# A nanobody against a fruit fly SKP1 POZ domain protein

The nanobody covers a surface where a strand runs beside a leucine-rich helix, with charged side chains at the rim. That surface belongs to the target, a SKP1 component POZ domain-containing protein from the melanogaster group.

Target sequence: MVRFETRDGRTISVNLALLEKSLVIREMCRVGQVPEDEDFVLPLHGIHSNVLLKILLWAEYHEKHEEPAWVDSKDPLPAEEIELQISDWDKEFLRVEIDSICKIMEGCNYLDIPWLYKLCAQKLVFLSSREPETQFSGYVEKIPRFQDHFIEQIQKE

Starting nanobody: DVQLVESGGGLVQPGGSLRLSCAYSGSISRINFIDWYRQAPGKERELVAGITVPKLLKADSTNYADSVKGRFTISRDSAKNTVYLQMNSLKPEDTAVYYCNADVDGRDGNVDYWGQGTQVTVSS

Here is the predicted structure of the unmutated complex.
């Protein structure tokens, strides 16, 4: 168990196995920056506690699930093909307000969790085809990696 | 909307114990944390203890103010939608109104809901 201190000053105790899909956390473990001391507190000041909690719930569900091939694909599949491969559980997990999806995506950018990041990106692309563009402008500016992917997707259409 | 109802306060002698309850209802699926705060006369409201509401694998995550560590224990009964604060080895300095707070998903950070509070008095 490791204790994380979030941006809002809250401490959350986490089994590091839940964050195996975080490339940031895996790298920190690999280079010895996360001791196995139960009293160790890791500062994660780039993420709010409520967002970290949501990411941990997702990671718990997928703890023994392998990342799908489409997540790392250099040739991105069409959105409708990816949608057929998204589980019902993930669809329900992301049946939340757009603001919440953006916050989760921001957290995944901070922790470098490609699978959940791209699930959030896919959901936002889907919603952008059903929502006025003006609802997204403020969110797009707040998420740098999303800006690149979202702009790229829109320009193809 | 989330509703919070505190109970279990009262008058107790130094060294005694009390158990506070916070029953939560409403849009409970959006609750991230339930926290206990306290406010003594003439002082600012301060965090006492907090607990996660969604389960993370097999255990809740808890936080405590330094002044109560080892004496107070926060726990949750998800079947009853209730958070408890077990207060042991009470001191006169623990005298305050104790408030339950729900940290709920919001647009840019947390949205707080508060109960009306329950009085705890530790006196000879």
């Amino acid at each position: 168990m490791v204790r994380f201190e979030t941006r809002d000053g809250r401490t959350i105790s986490v089994n590091l196995a839940l964050l195996e899909k975080s490339l940031v956390i895996r790298e920190m473990c690999r280079v010895g920056q996360v001791p196995e001391d139960e009293d160790f507190v890791l500062p994660l000041h780039g993420i709010h506690s409520n967002v970290l909690l949501k990411i941990l719930l997702w990671a718990e569900y997928h703890e023994k699930h392998e990342e799908p091939a489409w997540v790392d694909s250099k040739d991105p599949l069409p959105a409708e093909e990816i949608e057929l491969q998204i589980s019902d559980w993930d669809k329900e997990f992301l049946r939340v307000e757009i603001d919440s999806i953006c916050k989760i995506m921001e957290g995944c950018n901070y922790l470098d969790i490609p699978w959940l990041y791209k699930l959030c990106a896919q959901k936002l692309v889907f919603l952008s085809s059903r929502e006025p563009e003006t609802q997204f402008s403020g969110y797009v500016e707040k998420i740098p990696r999303f800006q690149d992917h979202f702009i790229e997707q829109i320009q193809k259409e | 909307d989330v509703q919070l109802v505190e109970s279990g306060g009262g008058l107790v002698q130094p060294g005694g114990s009390l158990r506070l309850s916070c029953a939560y209802s409403g849009s409970i699926s959006r609750i991230n944390f339930i926290d206990w705060y306290r406010q003594a006369p003439g002082k600012e409201r301060e965090l006492v203890a907090g607990i996660t509401v969604p389960k993370l694998l097999k255990a809740d995550s808890t936080n405590y103010a330094d002044s109560v560590k080892g004496r107070f224990t926060i726990s949750r009964d998800s079947a009853k939608n209730t958070v408890y604060l077990q207060m042991n080895s009470l001191k006169p300095e623990d005298t305050a109104v104790y408030y339950c707070n729900a940290d709920v998903d919001g647009r840019d950070g947390n949205v707080d809901y508060w109960g009306q509070g329950t009085q705890v008095t530790v006196s000879s």

All structures and binding effects here are computed, not measured. Numbering is sequential along each chain and follows no antibody scheme. Each variant is compared with the parent sequence, the best nanobody so far.

Initially, binder F33 rests against target R10 and S49, while binder P54 and L56 cover the helix leucines. Binder D35 and D105 form salt bridges with target R10 and K54, respectively.

## CDR2 and CDR3 along the helices

Q: What follows from P to W at position 54 with R to G at position 107?

A: Predicted affinity is about the same, so the parent sequence stays. In CDR2, W54 keeps proline's contacts with target L53 and L57 and adds target L56. In CDR3, R107 has no steady partner, and glycine only grazes target V96. Extra contact need not bring a gain.

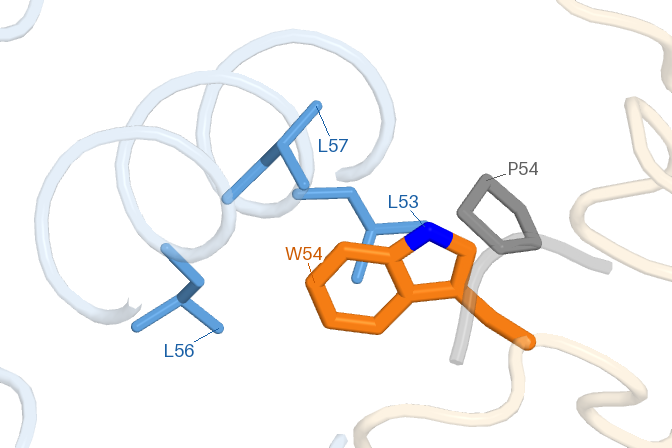
P to W at position 54 beside target L53, L56 and L57, with the old side chain gray, the new orange and the target blue. The close-ups each come from a single predicted structure, whose polar contacts are dashed; the discussion ignores those that don't recur across predictions.

Q: How about D to P at position 105 with D to R at position 108?

A: The pair is expected to help and is carried forward. P105 gives up the salt bridge with target K54, and neither residue at binder position 108 has a steady partner. The nanobody shifts, bringing its K58 against target N15 and L18. That may explain the gain, but neither mutation can be credited alone.

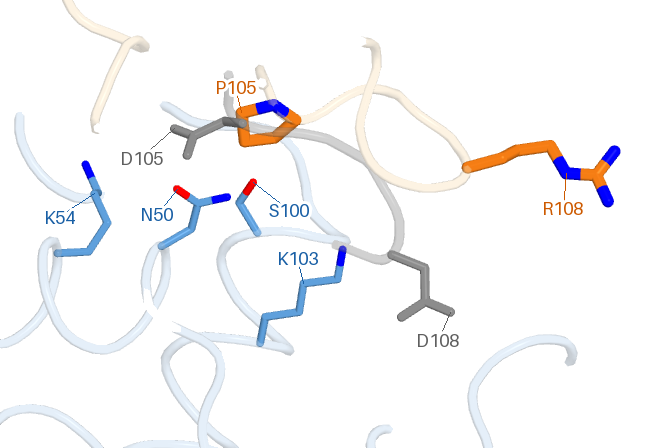
D to P at position 105 and D to R at position 108, with target N50, K54, S100 and K103.

Q: And A to G at position 59 with D to W at position 103?

A: Predicted affinity is far lower. In the parent sequence, A59 leans on target V14 and D103 brushes target N50, but the variant cannot be placed reliably. A looser CDR2 or tryptophan's bulk could be responsible.

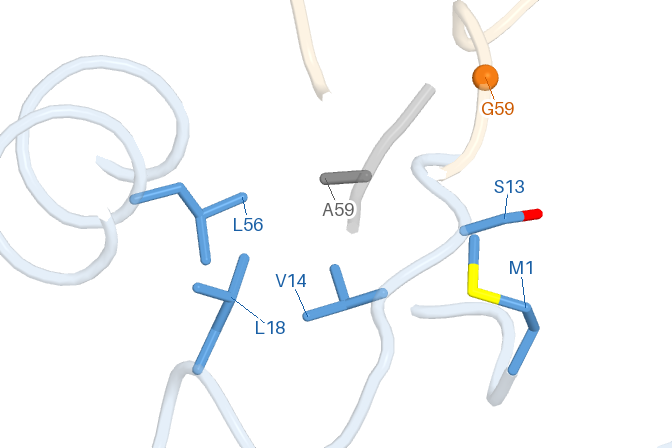
A to G at position 59, overlaid on the parent pose, near target S13, V14 and L18.

Q: What does N to W at position 110 do alone?

A: It is expected to help, and it joins the parent sequence. Asparagine only skims target H48 and N50, whereas tryptophan lies against both and reaches target V51 and K103. Its broad ring probably buries surface that a small amide leaves exposed.

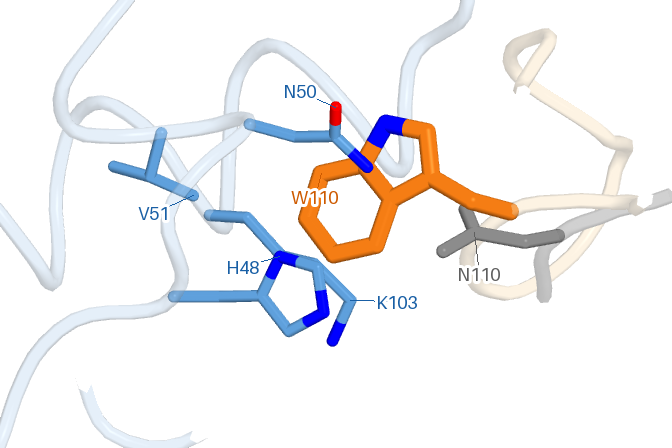
N to W at position 110, with target H48, N50, V51 and K103.

Q: What about P to F at position 54 with L to V at position 56?

A: Together they are expected to hurt badly. F54 keeps proline's partners, but V56 leaves target L53 and L56 and sits on target L57 and E60. The pose shifts, and binder R30 loses its salt bridge with target E97. The blame cannot be divided between the mutations.

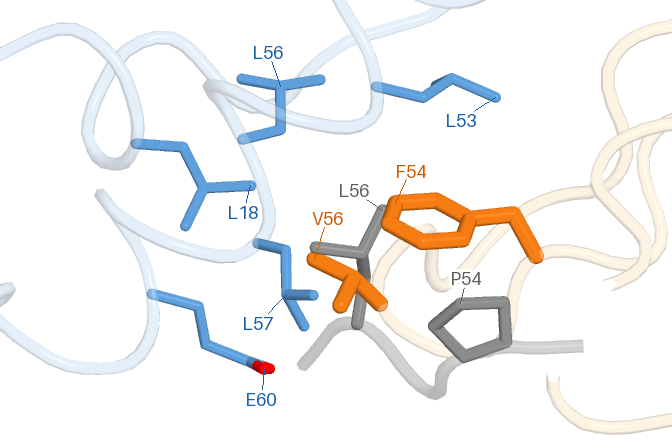
P to F at position 54 and L to V at position 56, with target L18, L53, L56, L57 and E60.

Q: How do G to M at position 50 and G to P at position 106 fare?

A: Predicted affinity is much lower, and no dependable pose emerges. The glycines lie just within reach of the target, G50 at R10 and G106 at E97 and D99. Methionine may need too much room, or proline may restrict the CDR3 backbone.

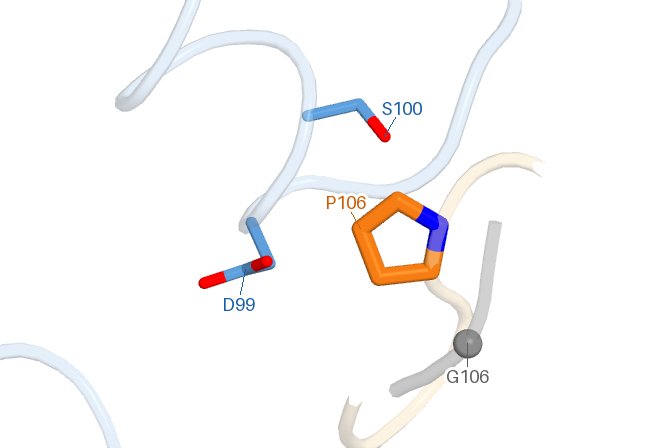
G to P at position 106, overlaid on the parent pose, near target D99 and S100.

## The charged rim and the leucine patch

Q: What comes of K to E at position 58 with W to N at position 110?

A: This is expected to hurt greatly, and the binding mode becomes uncertain. Binder K58 pairs with target E63 and lies near target E60, so glutamate there is probably repelled. The variant also surrenders the tryptophan already predicted to help.

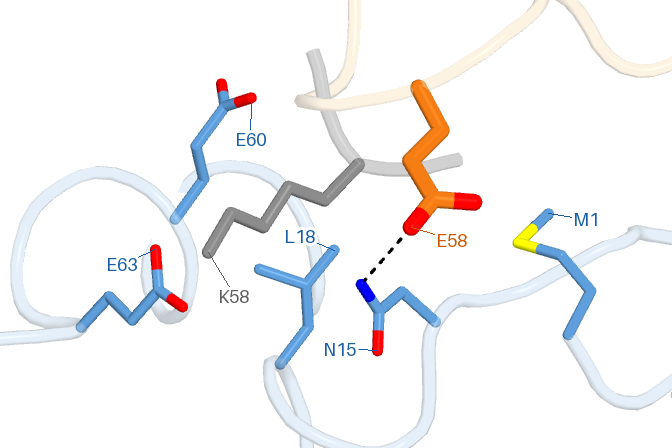
K to E at position 58, with target N15, L18, E60 and E63.

Q: What about D to E at position 35 with G to T at position 50?

A: Predicted affinity is far lower, with no trustworthy placement. Both original residues meet target R10, D35 through a salt bridge and G50 only lightly. Glutamate preserves the charge, so its extra length or threonine's bulk may be the trouble.

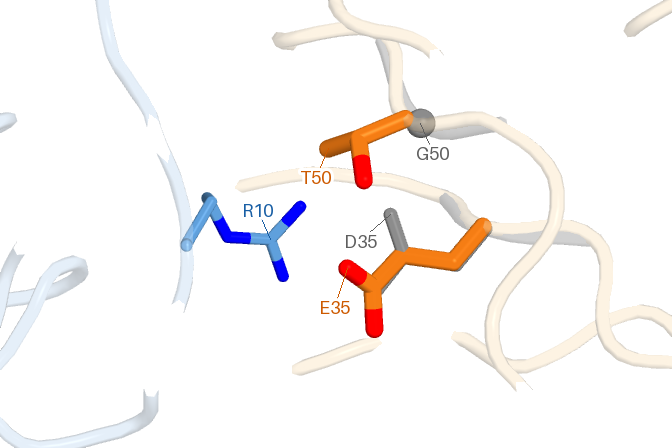
D to E at position 35 and G to T at position 50, overlaid on the parent pose, beside target R10.

Q: And L to N at position 56 with R to K at position 107?

A: These are expected to hurt severely. Binder L56 covers target L53, L56 and L57, whereas asparagine hardly reaches target L57 and E60. Position 107 keeps its charge and faint contact with target D99, so lost hydrophobic packing at position 56 is the likelier cause.

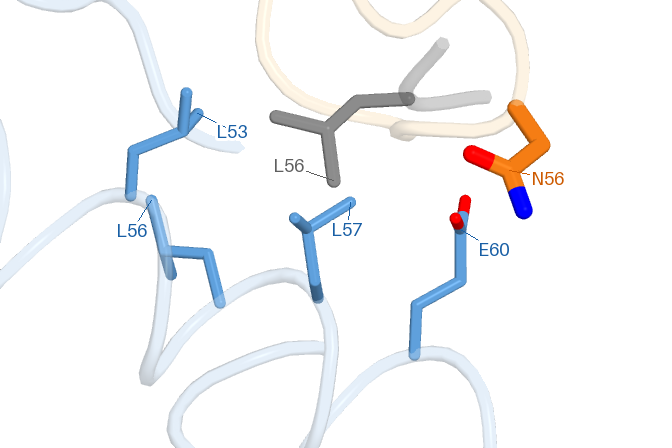
L to N at position 56, with target L53, L56, L57 and E60.

Q: What does F to Y at position 33 do by itself?

A: Predicted affinity is much lower. This CDR1 phenylalanine nestles among target R10, S49, N50 and L53, and the variant has no reliable pose. The site may have little room for an added hydroxyl.

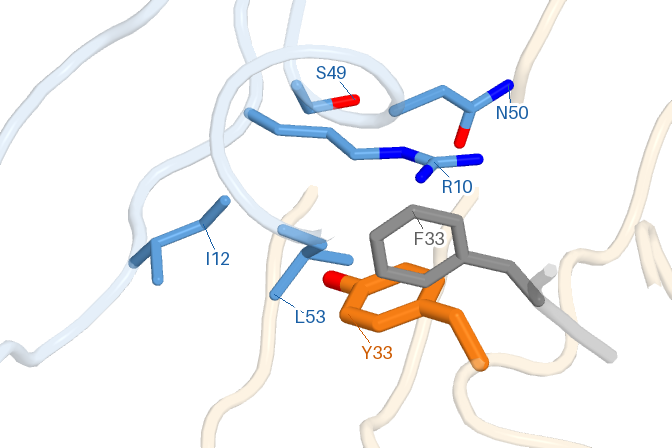
F to Y at position 33, with target R10, I12, S49, N50 and L53.

Q: What if F to Y at position 33 accompanies K to E at position 58?

A: The combination is expected to hurt greatly, again leaving no credible pose. It alters the ring beside target R10 and reverses the charge facing target E63, and neither mutation appears to compensate for the other.

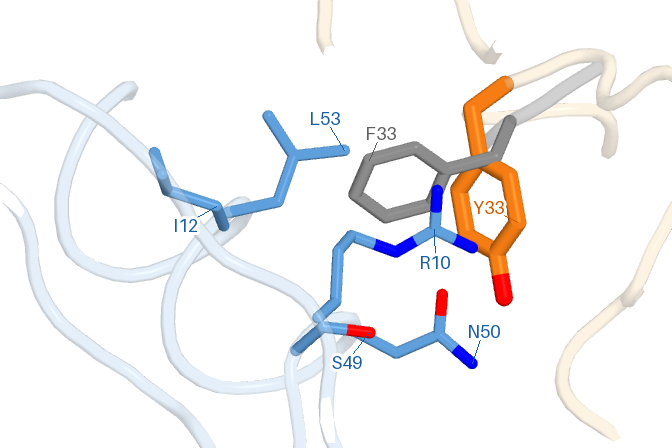
F to Y at position 33, overlaid on the parent pose, among target R10, I12, S49, N50 and L53.

## The helix face and the target's loop

Q: How does L to V at position 56 fare with P to D at position 105?

A: Predicted affinity is far higher, and this becomes the parent sequence. D105 restores the salt bridge with target K54. In a shifted pose, V56 keeps target L56 and trades target L53 and L57 for L18 and E60, while binder F33 and L57 both gain target I12.

Valine also appears in an earlier losing pair, and removing D105 in a winning one, so their value probably depends on the surrounding sequence and pose.

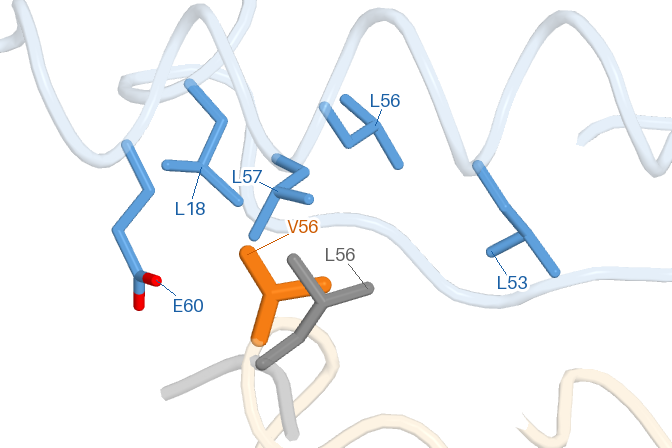
L to V at position 56, with target L18, L53, L56, L57 and E60.

Q: What now of F to Y at position 33 with R to M at position 107?

A: The pair is expected to hurt. Y33 gains a hydrogen bond to target S49 but loses target I12. In this parent sequence, R107 forms a salt bridge with target E92 and a hydrogen bond to the backbone of target R95. Methionine keeps only the backbone bond to target E97. Either loss could matter.

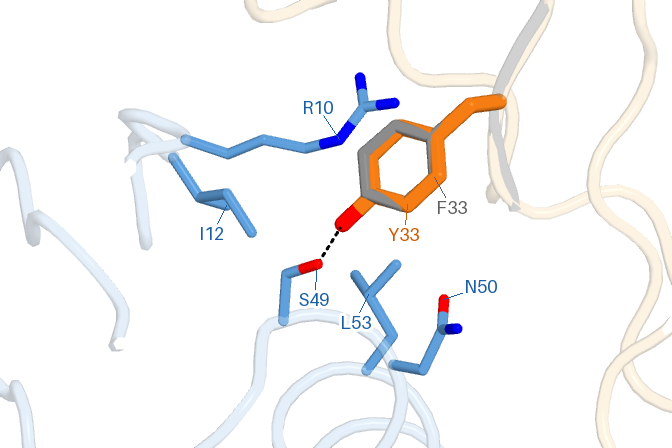
F to Y at position 33, with the parent overlaid on the new pose, near target R10, I12, S49 and L53.

Q: And P to W at position 54 with G to K at position 109?

A: Predicted affinity is lower. W54 extends from target L53 to target L56 and L57, and K109 presses on target E97, which glycine only brushes. However, binder N32 and R107 lose hydrogen bonds to target N50 and R95, and binder V56 leaves target L18. Those losses may outweigh the gains.

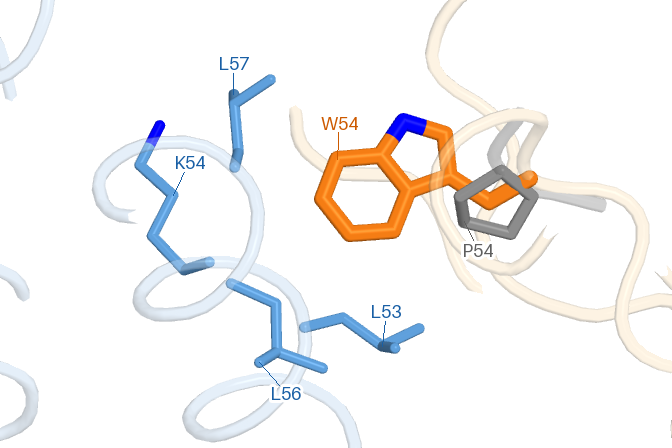
P to W at position 54, with target L53, K54, L56 and L57.

Q: What does G to S at position 109 bring?

A: Predicted affinity is essentially unchanged, and serine is not kept. It settles against target E97, whose backbone bond passes from binder R107 to R108, while R107 also loses its bonds to target E92 and R95. The changes seem to cancel.

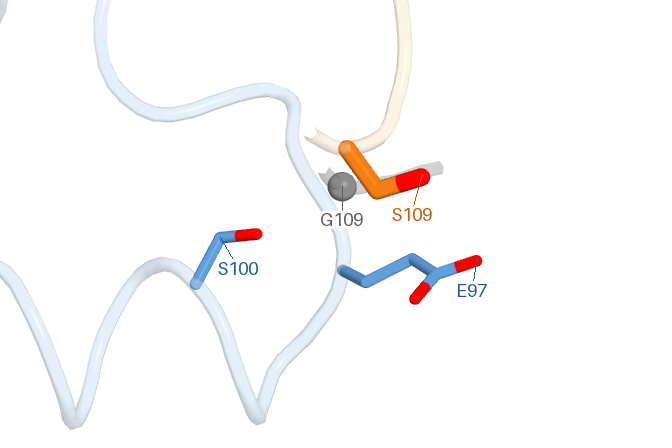
G to S at position 109, with target E97 and S100.

Q: What about V to Y at position 56?

A: It is expected to make little difference, so valine stays. Tyrosine keeps target L56 and E60, exchanges target L18 for L57, and hydrogen bonds to the backbone of target L53. This patch apparently accepts more than one shape.

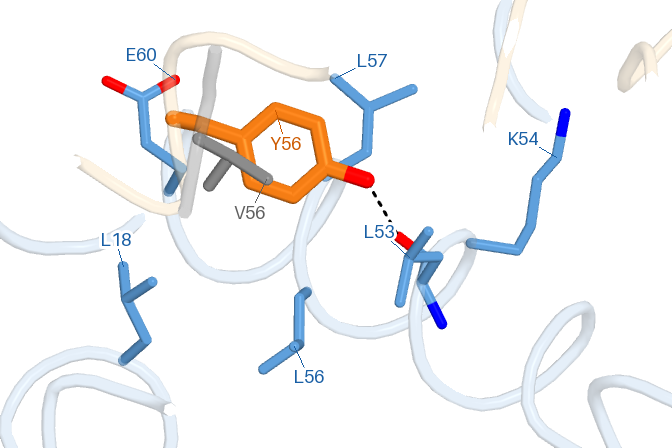
V to Y at position 56, with target L18, L53, L56, L57 and E60.

## The whole interface

The best design carries L to V at position 56, D to R at position 108 and N to W at position 110. Its predicted affinity is far higher than the starting nanobody's, although contacts reveal no clear role for R108.

Best sequence: DVQLVESGGGLVQPGGSLRLSCAYSGSISRINFIDWYRQAPGKERELVAGITVPKVLKADSTNYADSVKGRFTISRDSAKNTVYLQMNSLKPEDTAVYYCNADVDGRRGWVDYWGQGTQVTVSS

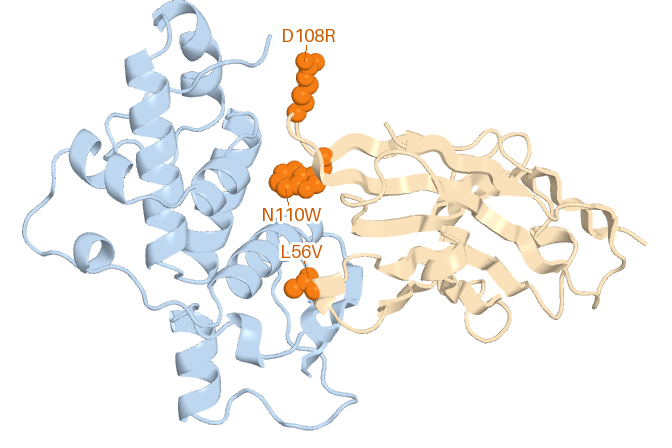
The final complex, with the target pale blue, the binder pale orange and side chains that differ from the start as orange spheres.

The predictions favor hydrophobic cover for the target's I12, L18, L53 and L56, supplied by binder F33, P54, V56 and L57. Position 56 accepts tyrosine as well as valine. At position 110 they favor a broad ring over target V51 and K103, the only gain isolated by a single mutation. Around the rim they favor complementary charges, with binder D35, K58, D105 and R107 facing target R10, E60, K54 and E92.

They argue most directly against tyrosine at binder position 33. On the weaker evidence of paired mutations, they also discourage asparagine at 56, an acid at 58, and longer side chains at 35 or 50. A large ring at 54 brings no predicted gain in any pairing tried.